Mutating a minibinder against Xanthobacter tagetidis ribonuclease VapC

The starting design is an 89-residue helical minibinder that lays its helices 1 and 3 against the ribonuclease VapC. Its pose and all the binding effects described here come from structure-based prediction, not experiment.

Target sequence: MFIDASALVAILNEEPEALLFLRLIEEACLPVTSPVATFETVLAVMRITGWDAGAAQDFVTELLAMLGIAQEPVTPAIASEAVSAFARFGKGRHPAALNLGDCFAYGAARTLGAALLFTGDDFSRTDIARP

Starting binder: DDEKKDKKKDLWEARKMLIIIIRAFRRNDPDEIDKLFEFMEEMIEEYKDNEELRWFFKRALRLLMMFKEHFGESTDDFFDDFDEEAEEE

Folding the sequences together gives this model.
Amino acid sequence: MFIDASALVAILNEEPEALLFLRLIEEACLPVTSPVATFETVLAVMRITGWDAGAAQDFVTELLAMLGIAQEPVTPAIASEAVSAFARFGKGRHPAALNLGDCFAYGAARTLGAALLFTGDDFSRTDIARP
Amino acid sequence: DDEKKDKKKDLWEARKMLIIIIRAFRRNDPDEIDKLFEFMEEMIEEYKDNEELRWFFKRALRLLMMFKEHFGESTDDFFDDFDEEAEEE
């Protein structure tokens, strides 16, 4: 299971899916995210708290550890899948309107053969497998 | 294995407390933060023989300390937008 930043932000914002996402992460055999999704989550924490980048990064590090989420490195293969995702579903090309972070989450999930844990309408308008 | 299943259930219950911690942060409620801090200290002592739970509660305490350090003097909105930088994702 690949954890998109939107799922982590949903937990942080107490969205209706927050408890479901916590359960899915707990039940997952190998929950992973990426440095790109971590970066996006740090930016969201900075916006939510007003903290500097160092404090926000420390918070996200602790959050990932407490959730048992490992990080998958961004490889050239993942970047290639991200480019393909942009070509098919990218902002300005498709109603899904995937941005840079979305394309990398899509590319990572495709490369790993993993379902994507997410919220919002962007990924729902793609062919990505859900948990 | 009942022992492994019980440990996973206990960790799940502890992980649900993240929602309570997040709620206290979002409400900017120093009294609730102080209550959670004391509760995590009690849980660390109560579960000192359970490595996974003790580790989890120590991390929760660290989160609460980060919050107190950055918001102990300020009571301003924690969720004010600070520009559109968050849209870059």

On binder helix 1, Trp12 rests against target Leu22, Arg23 and Glu26. The binder's own Arg23 forms a salt bridge with target Glu14, and its Arg26 hydrogen-bonds to the backbone of target Asn13. On helix 3, Leu63 meets target Phe59, Glu62 and Met66, while binder Arg59 and Arg62 pair with target Glu62. Every mutation is in the binder, and each mutant is compared with the parent sequence, meaning the best design so far.

1. What the R15H, R26T mutant does to predicted binding is reduce it sharply. It has no reliable pose. Arg15 only grazes the target, but Arg26 hydrogen-bonds to target Asn13, which the much shorter threonine may not reach. The two effects cannot be separated here.

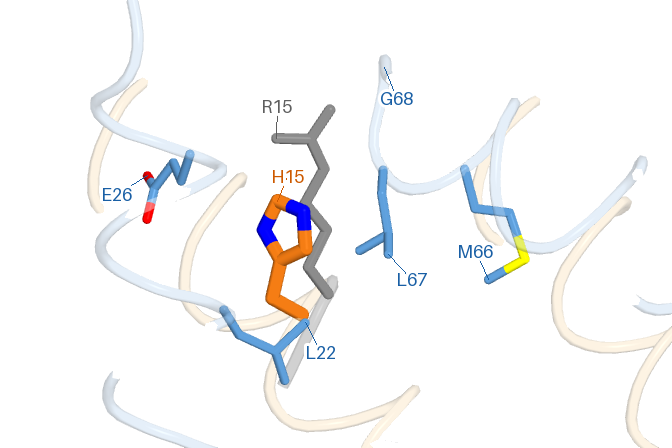
R15H near target Leu22, Glu26 and Met66, with the old side chain in gray, the new in orange and target residues in blue. Each close-up shows one of several predicted models, with close polar atoms joined by dashes; the discussion ignores those that don't recur across predictions.

2. After W55M and L63K, the binder is predicted to bind far more loosely. In the parent sequence, Trp55 covers target Ala65 and Met66, and Leu63 sits against target Phe59, Glu62 and Met66. The mutant cannot be placed confidently, plausibly because it loses a broad ring and puts charge in a largely greasy patch.

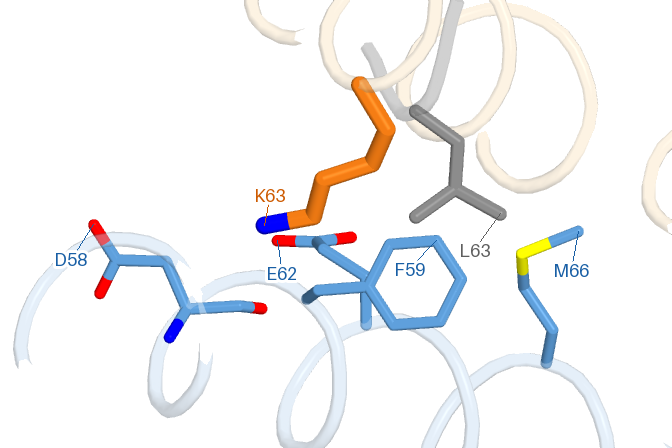
L63K, laid onto the parent's pose, with target Phe59, Glu62 and Met66.

3. Adding L63Y and F71Y should make predicted binding much weaker. The pose becomes uncertain. Tyrosine may be too bulky for the spot binder Leu63 fills, and the added hydroxyl at 71 could disturb the contact with target Thr49 and Trp51.

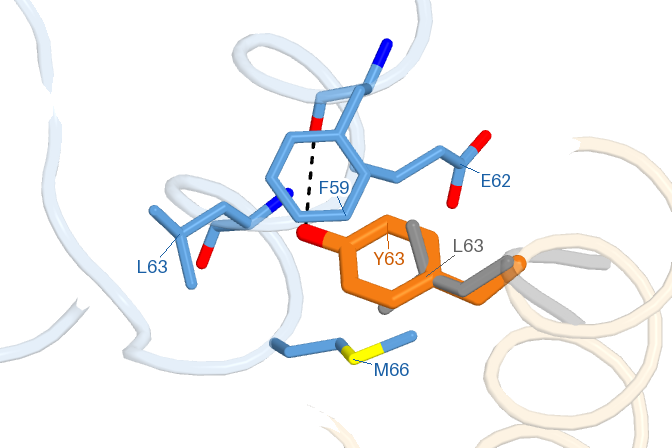
L63Y with target Phe59, Glu62, Leu63 and Met66.

4. With R23N and R26E in place, the target is predicted to be engaged less well, with no dependable pose. The original arginines bond to target Glu14 and Asn13. Asparagine cannot form a salt bridge, and a glutamate near target Glu14 probably adds repulsion.

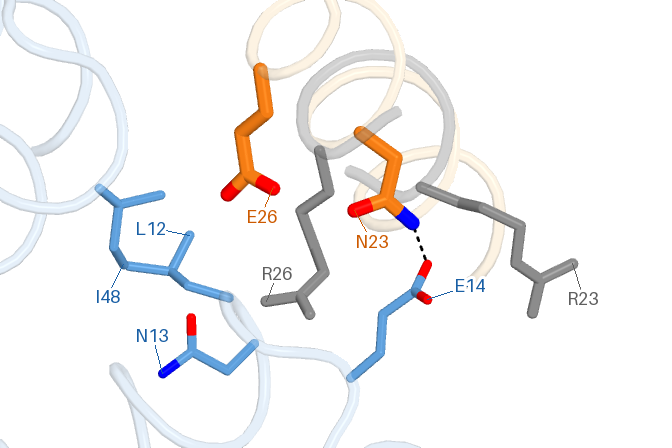
R26E and R23N with target Leu12, Asn13 and Glu14.

5. The I22W, F56V mutant does essentially nothing to predicted binding. Ile22 touches target Leu12, whereas Trp22 also hydrogen-bonds to that residue's backbone and reaches target Ile48, Thr49 and Phe59. However, Val56 keeps little of Phe56's contact with target Met66, and binder Arg26 loses its hydrogen bond. Gains and losses may cancel, and the parent sequence stays.

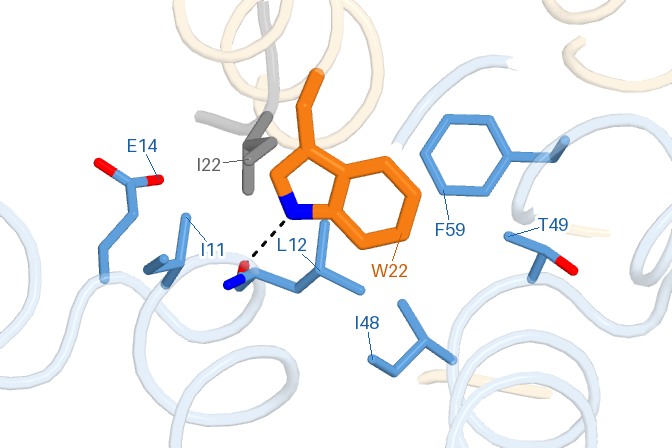
I22W with target Leu12, Ile48, Thr49 and Phe59.

6. After F56A, F71Y and E85Q, the binder is expected to bind more loosely, and its placement is unclear. Alanine removes the ring lying on target Met66, and Tyr71 again brings a hydroxyl toward target Thr49 and Trp51. Glu85 has no consistent contact, so I would suspect the other two.

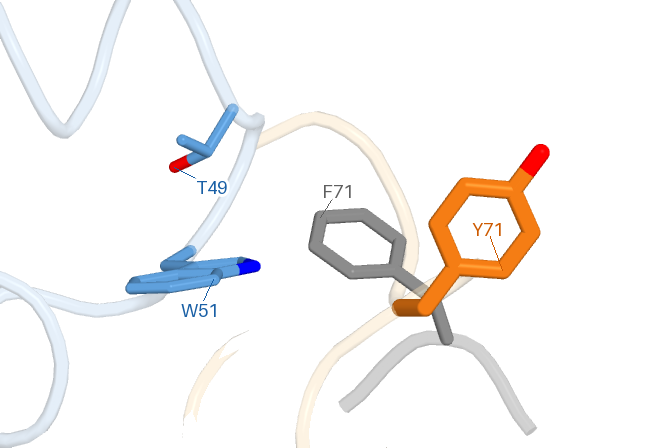
F71Y with target Thr49 and Trp51.

7. Adding L18W and L63R is expected to weaken binding greatly. No convincing pose emerges. Leu18 fits against target Met66 and Leu67, where tryptophan may be too large. Binder position 63 has now fared badly as lysine, tyrosine and arginine, suggesting a need for a modest hydrophobe, although each came with another mutation.

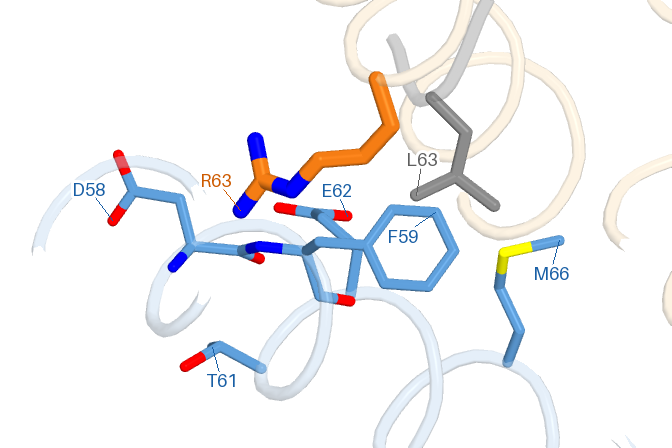
L63R, laid onto the parent's pose, with target Asp58, Phe59, Glu62 and Met66.

8. With R15K and E89R in place, the modelled binder engages the target better. Where Arg15 only brushes the surface, Lys15 settles against target Glu26 and forms a salt bridge. That is the likelier explanation, since position 89 makes no steady contact before or after, though its charge reversal could contribute. This mutant becomes the parent sequence.

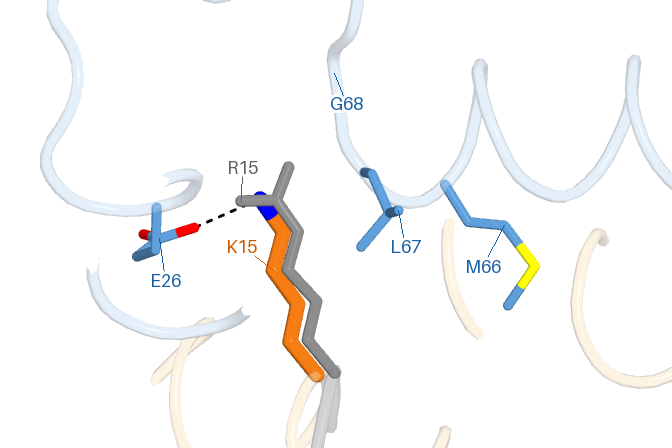
R15K with target Glu26, Met66, Leu67 and Gly68.

9. What K4G, L11Q and F56R do to predicted binding is cut it heavily, leaving no trustworthy pose. Lys4 has no regular contact and Leu11 just skims target Glu26. Replacing Phe56 with a charged group beside target Met66 looks costlier, though glycine may also loosen helix 1.

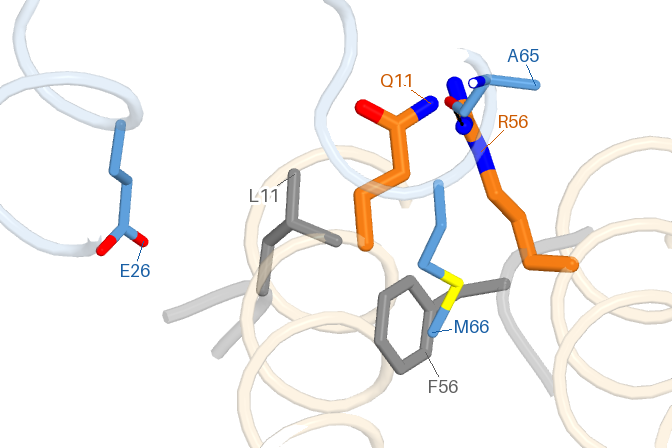
F56R and L11Q with target Glu26, Ala65 and Met66.

10. After W12E, K15V and H70Q, computed binding is far looser, and the pose is unresolved. Trp12 spans target Leu19, Leu22, Arg23 and Glu26, a surface glutamate would cover poorly. Val15 cannot keep the salt bridge to target Glu26. Any effect of changing His70, beside target Trp51 and Ala55, is masked.

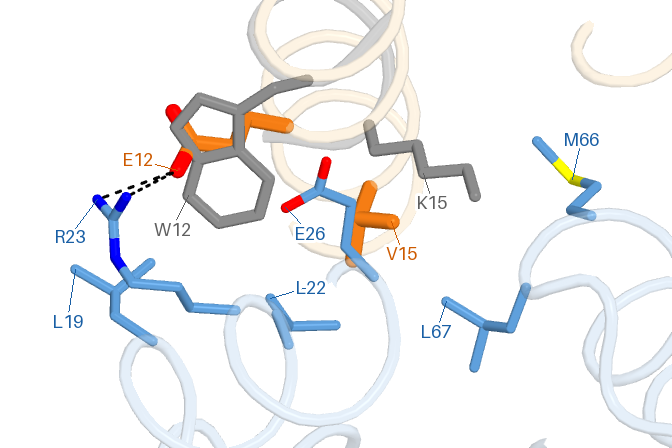
W12E and K15V with target Leu19, Leu22, Arg23 and Glu26.

11. Adding F56R and F67I is expected to make binding much weaker. The mutant has no clear pose. It gives up the rings against target Met66 (Phe56) and target Trp51 and Phe59 (Phe67). Isoleucine is at least still hydrophobic, so the arginine is the stronger suspect.

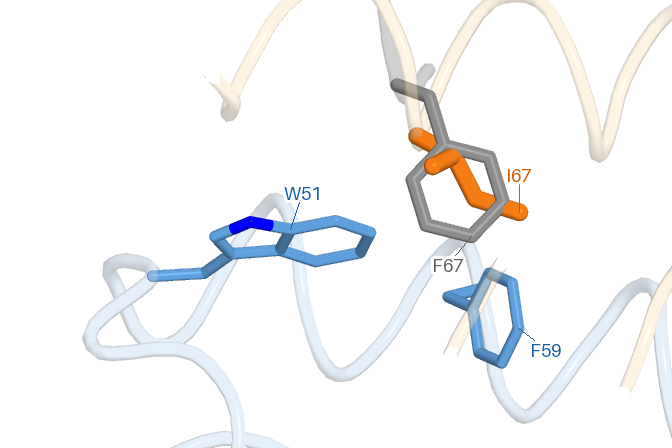
F67I with target Trp51 and Phe59.

12. With W12E and F56R in place, predicted engagement is far poorer and the binder cannot be positioned reliably. Both contact helices trade an aromatic ring for a charge, presumably uncovering target Leu19 and Leu22 in one place and target Met66 in the other.

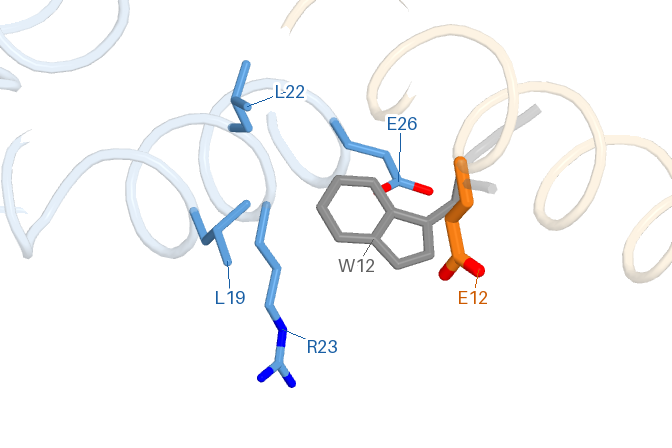
W12E with target Leu19, Leu22, Arg23 and Glu26.

13. What the F25L, H70Q, E73K mutant does to predicted binding is improve it. Phe25 touches target Thr49 in the parent sequence, while Leu25 meets target Phe59, perhaps a better hydrophobic match. Gln70 keeps His70's contact with target Trp51 but drops Ala55, and position 73 has no lasting contact either way. The contacts do not single out a cause, and all three carry forward.

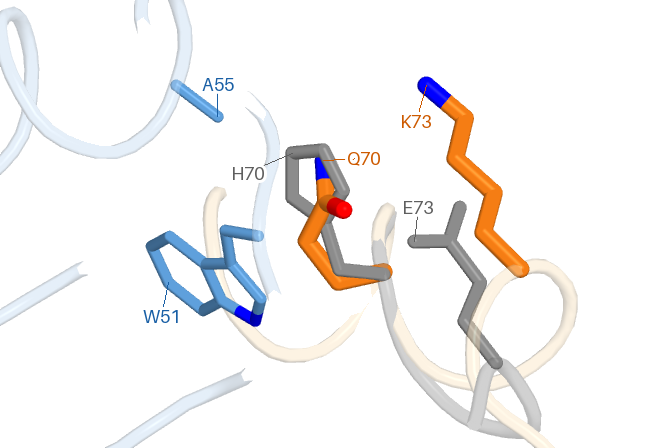
H70Q and E73K with target Trp51 and Ala55.

14. After L11H, F82E and E88Y, the binder is predicted to bind about as before. His11 only grazes target Glu26, as Leu11 does, and positions 82 and 88 form no steady contacts. These peripheral sites seem tolerant, and the parent sequence is unchanged.

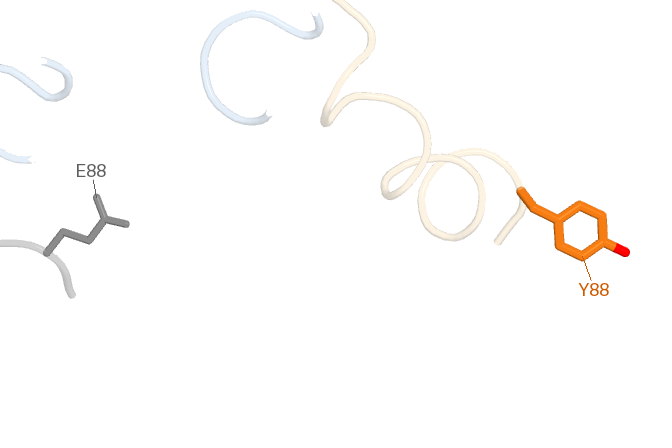
E88Y, with the old binder laid onto the new pose and no target residue near enough to draw.

15. Adding K15R, R26G and R89I should weaken modelled binding severely, and the pose is no longer secure. Lys15, which pairs with target Glu26, reverts to the starting arginine, and Arg89 has no steady partner. The greater cost is probably Gly26, which forfeits a hydrogen bond to target Asn13 and a salt bridge to target Glu14, and may destabilize the helix.

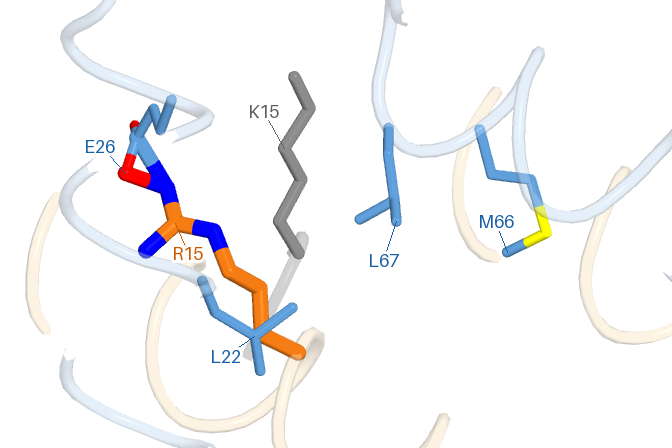
K15R with target Leu22, Glu26, Met66 and Leu67.

16. With L18T and F56R in place, the target is expected to be engaged far worse, with no credible pose. Leu18 and Phe56 both lie against target Met66, and Leu18 also meets target Leu67. A small polar residue and a charged one probably suit this greasy patch poorly.

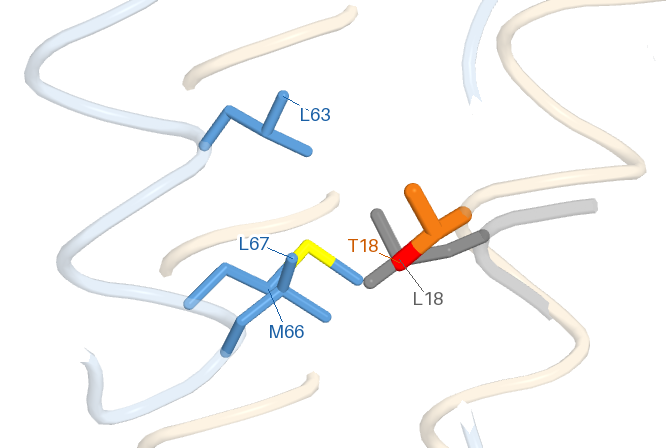
L18T with target Leu63, Met66 and Leu67.

17. The W12E, A14M mutant reduces predicted binding drastically and leaves the pose in doubt. Ala14 has no consistent target contact, which points toward Glu12. It removes the ring covering target Leu19 and Leu22 and brings negative charge near target Glu26.

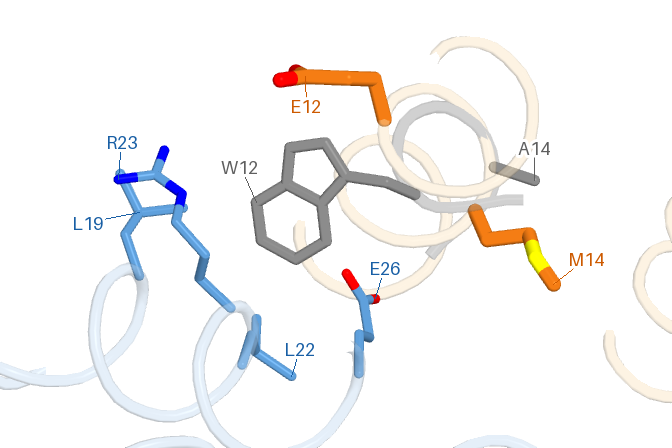
W12E and A14M with target Leu19, Leu22, Arg23 and Glu26.

18. After I19L and F67I, the binder is predicted to bind tighter. Binder Leu19 keeps Ile19's contact with target Leu22 and adds target Leu19. Ile67 retains target Trp51 and Phe59 but gives up Thr49, while binder Leu25 gains target Thr49 and Trp51, perhaps using room the ring vacates. Binder Trp55 loses target Ala65, and binder Met66 loses target Trp51. Both mutations carry forward, and this result further implicates F56R in mutant 11.

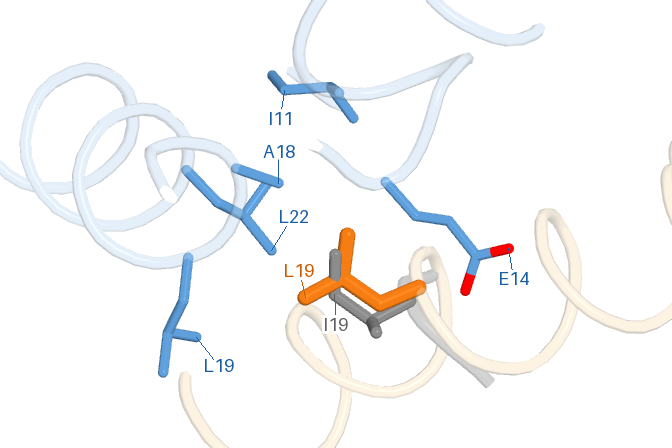
I19L with target Ala18, Leu19 and Leu22.

19. Adding I22L and M66V is expected to make binding weaker. Leu22 keeps target Ile11 and Leu12 and adds Phe59, while Val66 trades target Glu62 for Trp51. Binder Trp55 and Gln70 also gain contacts. But binder Arg23 and Arg26 no longer nestle against target Glu14, and Arg26's hydrogen bond moves from target Asn13 to the Leu12 backbone. Disturbing this polar cluster may outweigh the added packing.

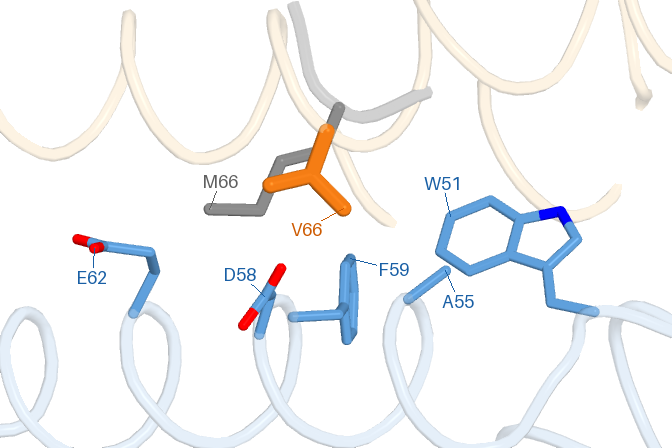
M66V with target Trp51, Asp58, Phe59 and Glu62.

The best design is mutant 18, carrying R15K, I19L, F25L, F67I, H70Q, E73K and E89R. It has a confidently modelled interface and is predicted to bind far better than the start.

Final binder: DDEKKDKKKDLWEAKKMLLIIIRALRRNDPDEIDKLFEFMEEMIEEYKDNEELRWFFKRALRLLMMIKEQFGKSTDDFFDDFDEEAEER

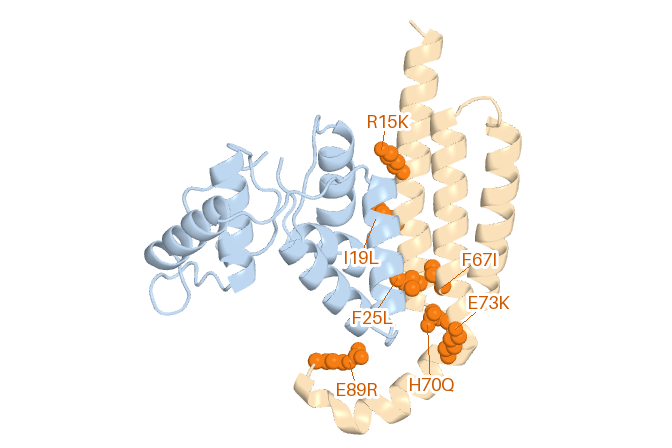
The final complex, with the target pale blue, the binder pale orange and side chains that differ from the start as orange spheres.

The predictions favor a hydrophobic center bordered by positive charges, though the role of each position is inferred from combined mutations. On the binder, keep the broad Trp12 ring over target Leu19 and Leu22, with leucine at 19 alongside. Cover target Met66 with Leu18, Trp55, Phe56 and Leu63, and target Leu12 with Ile22. Around target Trp51 and Phe59, aliphatic Leu25 and Ile67 are favored, with binder Met66 retained and Gln70 at the edge.

For the target's acidic residues, the favored binder partners are Lys15 for Glu26, Arg23 and Arg26 for Glu14, and Arg59 and Arg62 for Glu62. The predictions argue against charge at binder positions 12, 56 and 63, much bulkier residues at 18 or 63, a small polar residue at 18, tyrosine at 71, and giving up Arg26.